Editing a minibinder against a cupredoxin domain

A phenylalanine sits in a loop on the surface of a cupredoxin domain-containing protein from Sphingomonadales, just ahead of a short stretch of helix. That ring and its surroundings are the target for a 63-residue minibinder with three helices. Both the structures and the changes in binding described here come from computation, with nothing measured.

Target sequence: MRKFTLLAALAAVVGPAQAQDPWAGAQIVQVRLSSFDFDPHDIVLPAGRPMVLRLHNASGGGHNFAARDFFRAAQVRPADQVKVVNGAVEVRGGTTVDVALVPAAGRYRLRCTHTFHTALGMSGSILVR

Starting binder: DKEKEKFLKLMSKAFEVFLKEYKEKGLSDEYVKIFSKEMKRSLINFLNGSKQEIKILEDFLKN

Folding the sequences together gives this model.
């Protein structure tokens, strides 16, 4: 008597909503871009897990997060793919940009490609393991 | 002219920022080569009529 009614009610209540957004509740990893540094300098990310890369520019001038091989290997959330241009994410002074992705195992180079910024030591690494 | 004078002033300021960072961070000679290459490129682009070089330098100096 009870078993069949409960199954129908549970199926109707357990909609696909939670299963449709793999980035719901995903870990946020913040990277601070400043003059002329990434903080952390060496970024460690979990391989194969949905996460949000939160890029905050704490300076008045522009910076970018350039990591061509990292973004190429990652599964970037479709809505965020437009934010990655030529392997880099541009972050205007005082702003924050979020990029949701699933990073792939590996070690990747990171730098800012704005004129002079790499020359001033604005570089780092990304280790996905 | 005024535009040339502005560009040269901005390049001088960029060089001052580089010297400060080079000294403070203890950057290796490799960074001098990178910086010199970018300075040369900026100058060549400006002399070829690029209007973006002043804006690029101004954005750099906002840091």

The ring is the target's Phe116, and in the starting model the binder's Phe35, Glu38, Met39, Leu57 and Phe60 gather around it. Nearby on the target are the helical Leu120 and Ala119, then Phe36 with its acidic neighbor Asp37, and a glycine-rich loop that meets the binder's tail. Each candidate is made from the incumbent, the best design so far, and compared with it.

The first candidate carries F60L, and predicted affinity falls sharply. Phe60, in the binder's third helix, lies against the target's Phe36, Phe116, His117 and Leu120. Leucine reaches only the phenylalanines, and the binder's Ala14 and Val17 also lose their contacts. Being hydrophobic is apparently not enough here, and the ring's shape may matter.

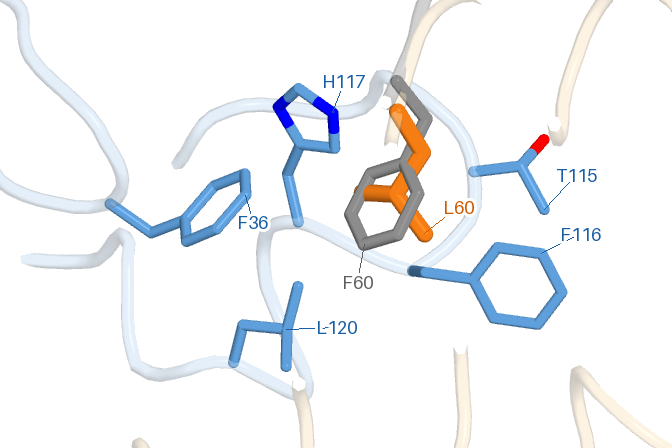
F60L near the target's Phe36, Phe116, His117 and Leu120, with the old side chain gray, the new one orange and target residues blue. These views use one predicted model apiece and draw its polar contacts as dashes; the text counts only contacts that most of the models share.

N63D, at the binder's C-terminus, brings a large predicted loss. Asn63 hydrogen bonds to the target's Ser35, Ser59 and His63. Aspartate keeps those partners, though contact with the target's Gly61 goes. Such modest changes hardly explain the result, but adding negative charge beside the chain's terminal carboxylate may be costly in a snug polar spot.

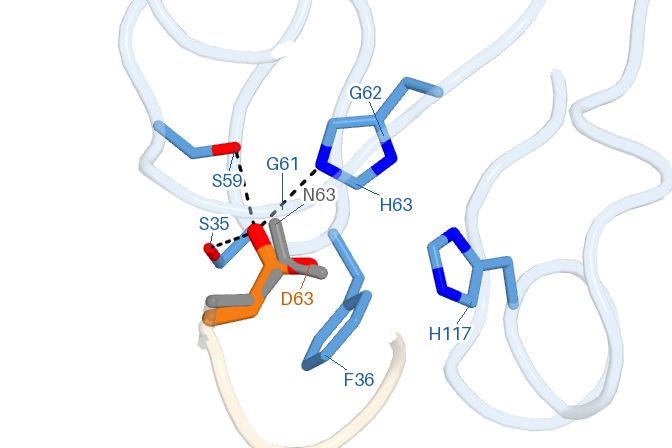
N63D with the target's Ser35, Ser59, Gly61 and His63.

With E21R and E58K together, predicted affinity rises. Glu21, in the first helix, merely rests against the target's Phe36 and Leu120. Arginine adds hydrogen bonds to their backbones, taking over from the binder's Lys25, and forms a salt bridge with the target's Asp37. Position 58 has no lasting contact as either residue. Replacing an acid with a base beside Asp37 is a plausible source of the gain, although this pair cannot separate the edits. Both pass into the new incumbent.

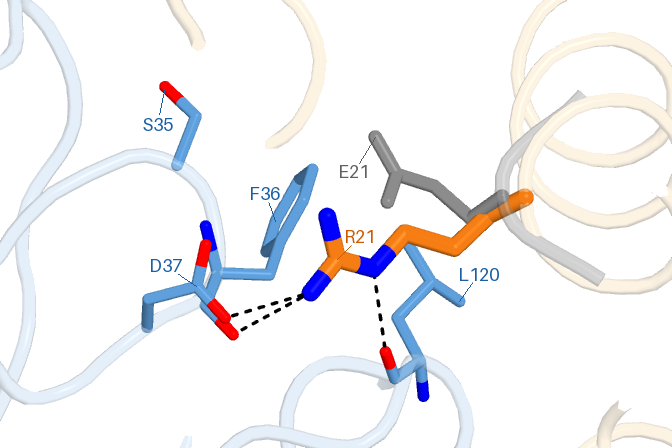
E21R beside the target's Phe36, Asp37 and Leu120.

The F35V candidate is predicted to bind far more weakly. From the second helix, the binder's Phe35 spans the target's Phe116, Ala119 and Leu120, whereas valine only grazes Ala119. The short, branched side chain probably leaves a gap in the hydrophobic center of the interface.

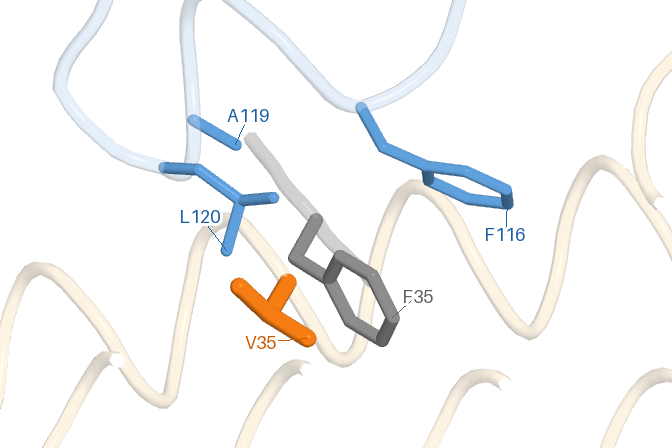
F35V facing the target's Phe116, Ala119 and Leu120.

For E38I, predicted affinity drops steeply. The binder's Glu38, also in the second helix, leans on the target's Thr115 and Phe116 and hydrogen bonds to the Phe116 backbone. Isoleucine's side chain cannot make that bond, which may be the problem, but this candidate cannot be placed reliably on the target, so its contacts are unknown.

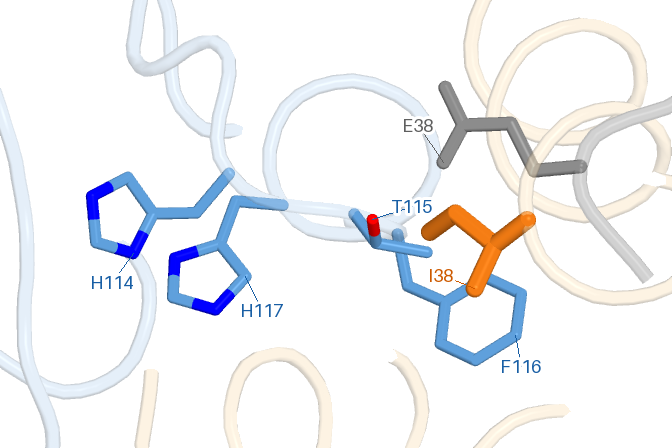
E38I laid onto the earlier design's pose, near the target's Thr115 and Phe116.

Pairing M11Y with K62Q is computed to be unfavorable. In the incumbent, Met11 of the first helix touches the target's Phe116, and Lys62 near the tail lies along the target's Gly60 and Gly61. Neither replacement holds on to the target, and either edit could be responsible.

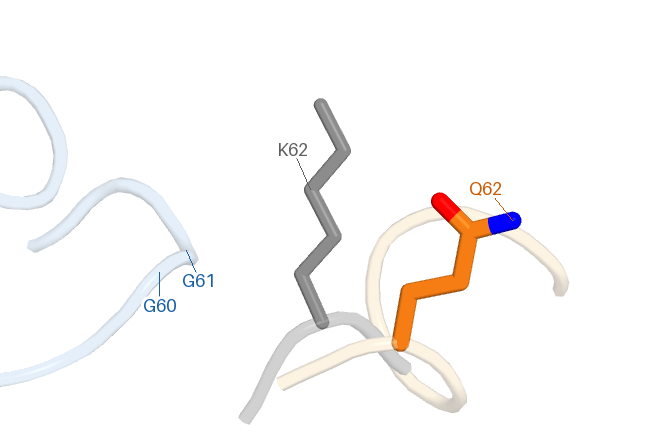
K62Q next to the target's Gly60 and Gly61.

R21Q comes next, and predicted affinity decreases. Glutamine still touches the target's Phe36 and Leu120 but gives up arginine's backbone hydrogen bonds and the salt bridge to Asp37. The binder's Lys25 resumes those hydrogen bonds without making up the loss. Because this edit stands alone, it shows that arginine itself contributes, probably through its charge and reach.

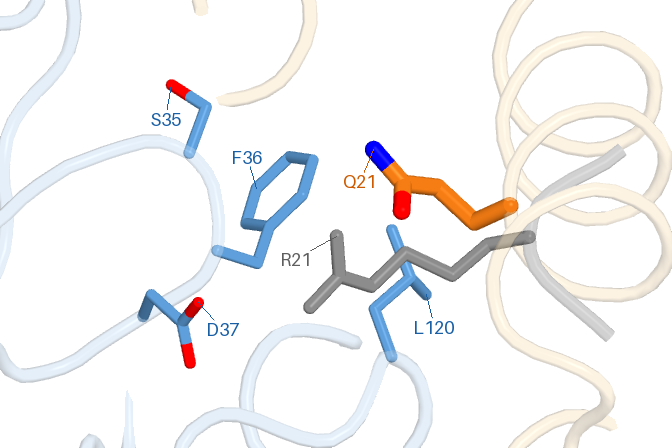
R21Q with the target's Phe36, Asp37 and Leu120.

Combining E38M and N63T gives a large predicted loss. Methionine stays against the target's Phe116 but loses the backbone hydrogen bond and the Thr115 contact. Threonine abandons Asn63's bonds to the target's Ser35, Ser59 and His63 and only brushes Gly61. Polar anchors disappear at separate places, so the cost cannot be assigned to one edit.

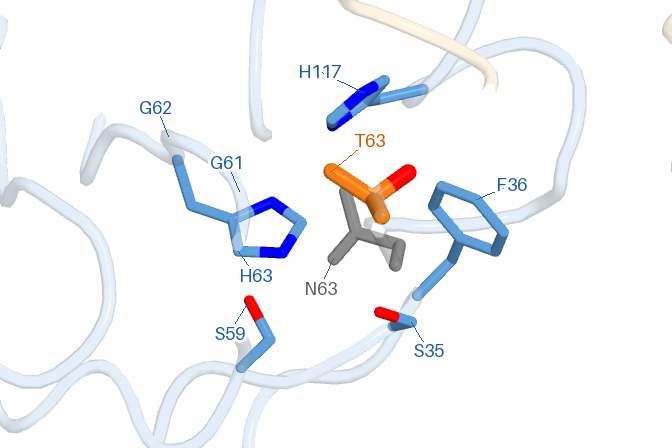
N63T among the target's Ser35, Ser59, Gly61 and His63.

The candidate with I34M is predicted to bind more tightly. Ile34, in the binder's second helix, touches only the target's Ala119, while methionine also reaches Thr118. Elsewhere, the binder's Val17 regains the target's Phe36, as Ala14 slips off Phe116 and Glu38 off Thr115. A longer, flexible side chain with no branch near the backbone may suit this edge better. Met34 joins the incumbent.

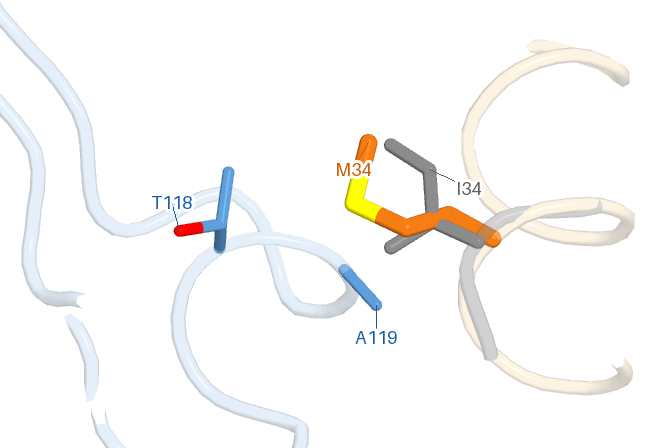
I34M against the target's Thr118 and Ala119.

When F18L is made along with L27Y, predicted affinity falls a long way. The binder's Phe18, in the first helix, and Leu27, in the following loop, both press on the target's Leu120. Shrinking one and enlarging the other may spoil that fit, but the modelled complex is too uncertain to say how.

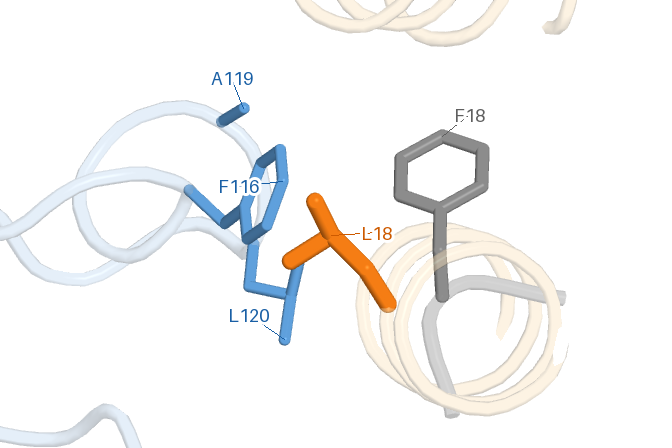
F18L laid onto the earlier design's pose, near the target's Phe116, Ala119 and Leu120.

R21L plus L27I is computed to be strongly unfavorable. Isoleucine keeps position 27's contact with the target's Leu120, and leucine at 21 still touches Phe36 and Leu120. Arginine's hydrogen bonds and its salt bridge to the target's Asp37 are gone, however. That echoes the glutamine result, though the edit at 27 may add to the cost.

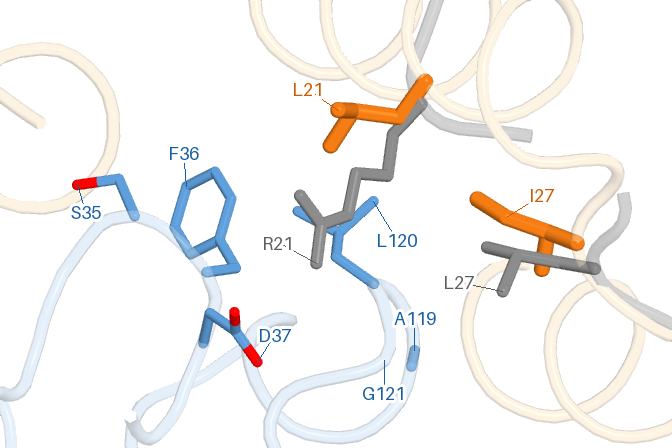
R21L and L27I with the target's Phe36, Asp37 and Leu120.

A candidate bearing F18H and M39E is predicted to bind much more weakly. Phe18 covers the target's Leu120, and Met39, in the second helix, meets the target's Phe116. Putting a polar ring and a charge against such greasy partners is probably expensive, but there is no trustworthy model of this complex to distinguish the effects.

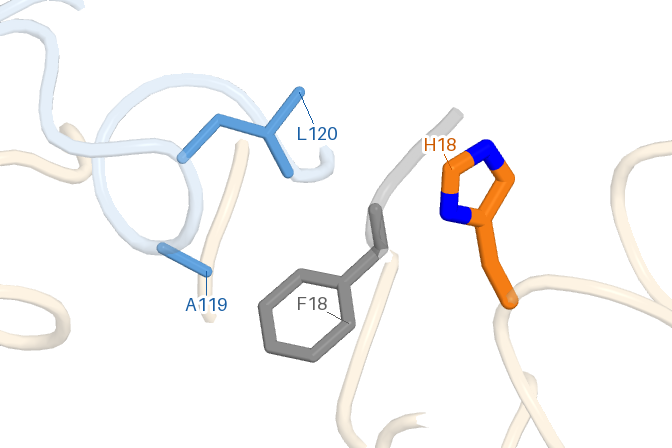
F18H laid onto the earlier design's pose, beside the target's Ala119 and Leu120.

With L27W and F35L, predicted affinity decreases greatly. Both binder positions border the target's Leu120, and Phe35 also meets Phe116 and Ala119. The candidate finds no dependable position on the target. Losing the ring at 35 may hurt, as it seems to with valine, and the bulky tryptophan could also crowd the site.

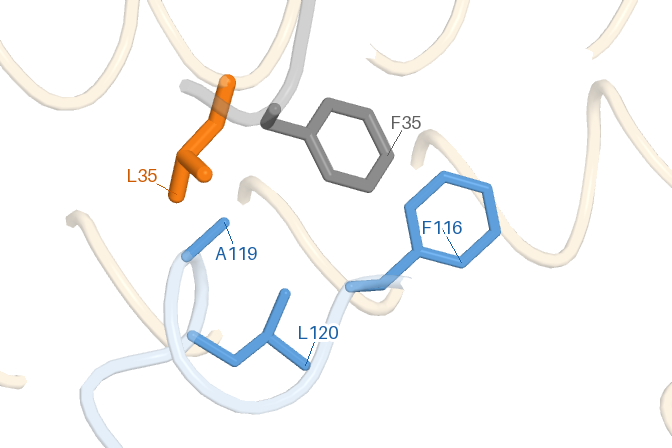
F35L laid onto the earlier design's pose, by the target's Phe116, Ala119 and Leu120.

E38Y produces a large predicted loss. Tyrosine touches the target's Phe116 and adds Ala119, but lacks glutamate's hydrogen bond to the Phe116 backbone. Isoleucine, methionine and tyrosine all remove the carboxylate, and all appear in much poorer candidates, which suggests that this polar contact is worth more than extra hydrophobic surface.

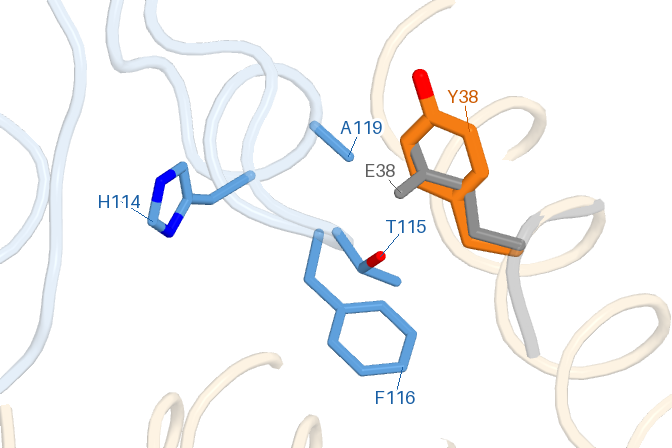
E38Y near the target's Thr115, Phe116 and Ala119.

Predicted affinity falls with F60G. The ring's packing against the target's Phe36, Phe116, His117 and Leu120 vanishes. Glycine instead makes a backbone hydrogen bond to His117, and the binder's Asn63 gains one to the target's Gly60. Curiously, the loss is smaller than with leucine, so side-chain size alone is not the explanation. The new backbone bonds may offer partial compensation.

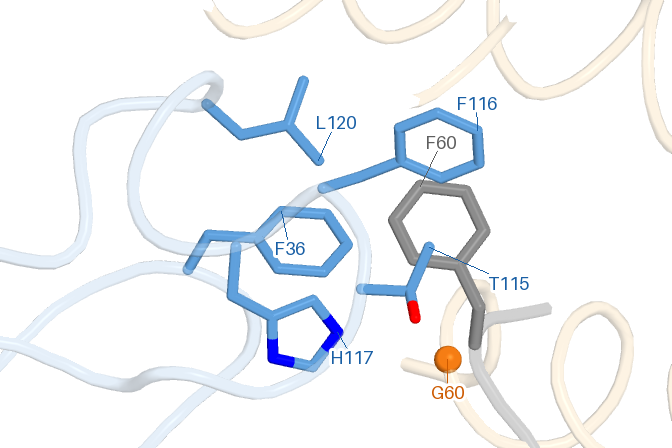
F60G with the target's Phe36, Phe116, His117 and Leu120.

R21P is computed to be highly unfavorable. Proline keeps none of arginine's contacts with the target's Phe36, Asp37 and Leu120, and the binder's Leu27 and the distant Asp59 lose their partners too. Proline lacks the backbone NH that a helix needs, so it probably distorts the first helix as well as removing the salt bridge.

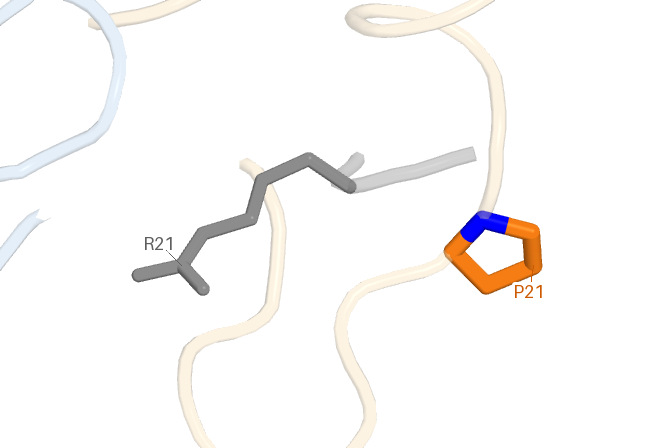
R21P, with the old binder laid onto the new pose and no target residue close enough to draw.

M34Q with K62H leaves predicted affinity about the same, and the incumbent stays. Glutamine keeps the target's Ala119 but not Thr118, and histidine loses Lys62's contact with the target's Gly60. The binder's Asn63 takes over from Asp59 at the target's Gly61 and Gly62. Unless the edits offset each other, neither the Thr118 contact from position 34 nor the lysine at 62 seems essential.

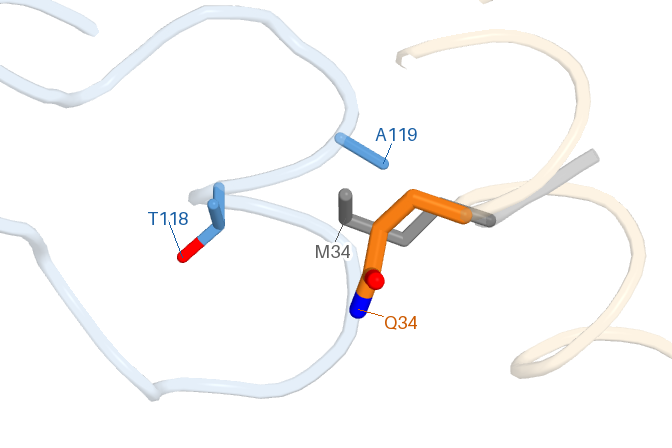
M34Q beside the target's Thr118 and Ala119.

Y31Q yields a predicted gain. Tyr31, in the binder's second helix, lies across the target's Thr118, Ala119 and Gly121, while glutamine touches only Ala119. The binder's Arg21 also stops packing against the target's Phe36, though it keeps its polar bonds. The contacts do not explain the improvement, and a smaller polar residue may simply sit more comfortably at this edge. This candidate becomes the incumbent.

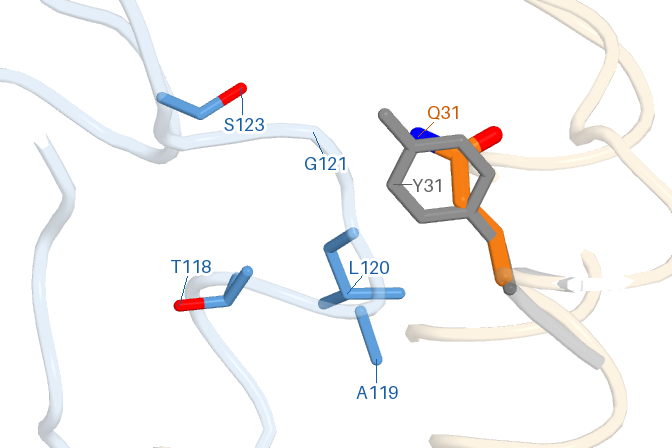
Y31Q with the target's Thr118, Ala119 and Gly121.

The best design overall therefore carries E21R, Y31Q, I34M and E58K. It is predicted to bind far more tightly than the starting binder, and its interface is modelled with confidence.

Final binder: DKEKEKFLKLMSKAFEVFLKRYKEKGLSDEQVKMFSKEMKRSLINFLNGSKQEIKILKDFLKN

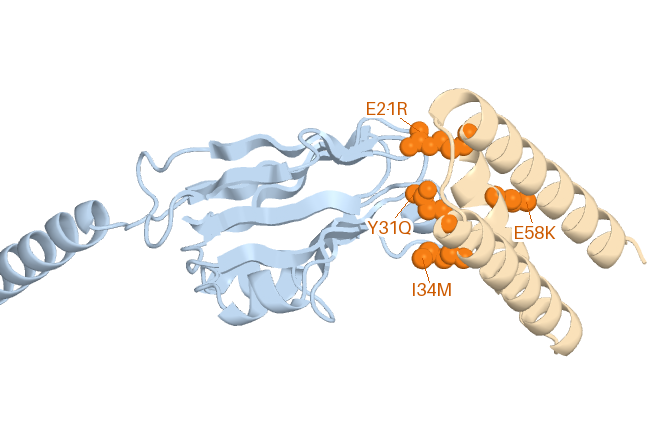
The whole final complex, with the target pale blue, the binder pale orange and the side chains that differ from the start as orange spheres.

For this target, the predictions favor a hydrophobic center with well-placed polar anchors. Phenylalanines at binder positions 35 and 60 cover the target's Phe116 and Leu120, and the smaller residues tried there fare worse. The binder's Phe18, Leu27 and Met39 line the same patch and look worth keeping, although they are only edited in pairs.

Around that center, the predictions favor arginine at binder position 21 for the target's Asp37 and the Phe36 and Leu120 backbones, glutamate at 38 for the Phe116 backbone, and asparagine at 63 for Ser35, Ser59 and His63. The edge by the target's Ala119 is more forgiving, with glutamine preferred to tyrosine at binder position 31 and methionine to isoleucine at 34. They argue against trading the polar anchors for hydrophobic side chains, adding charge at 63, bringing polar groups into the center, or placing proline within the first helix.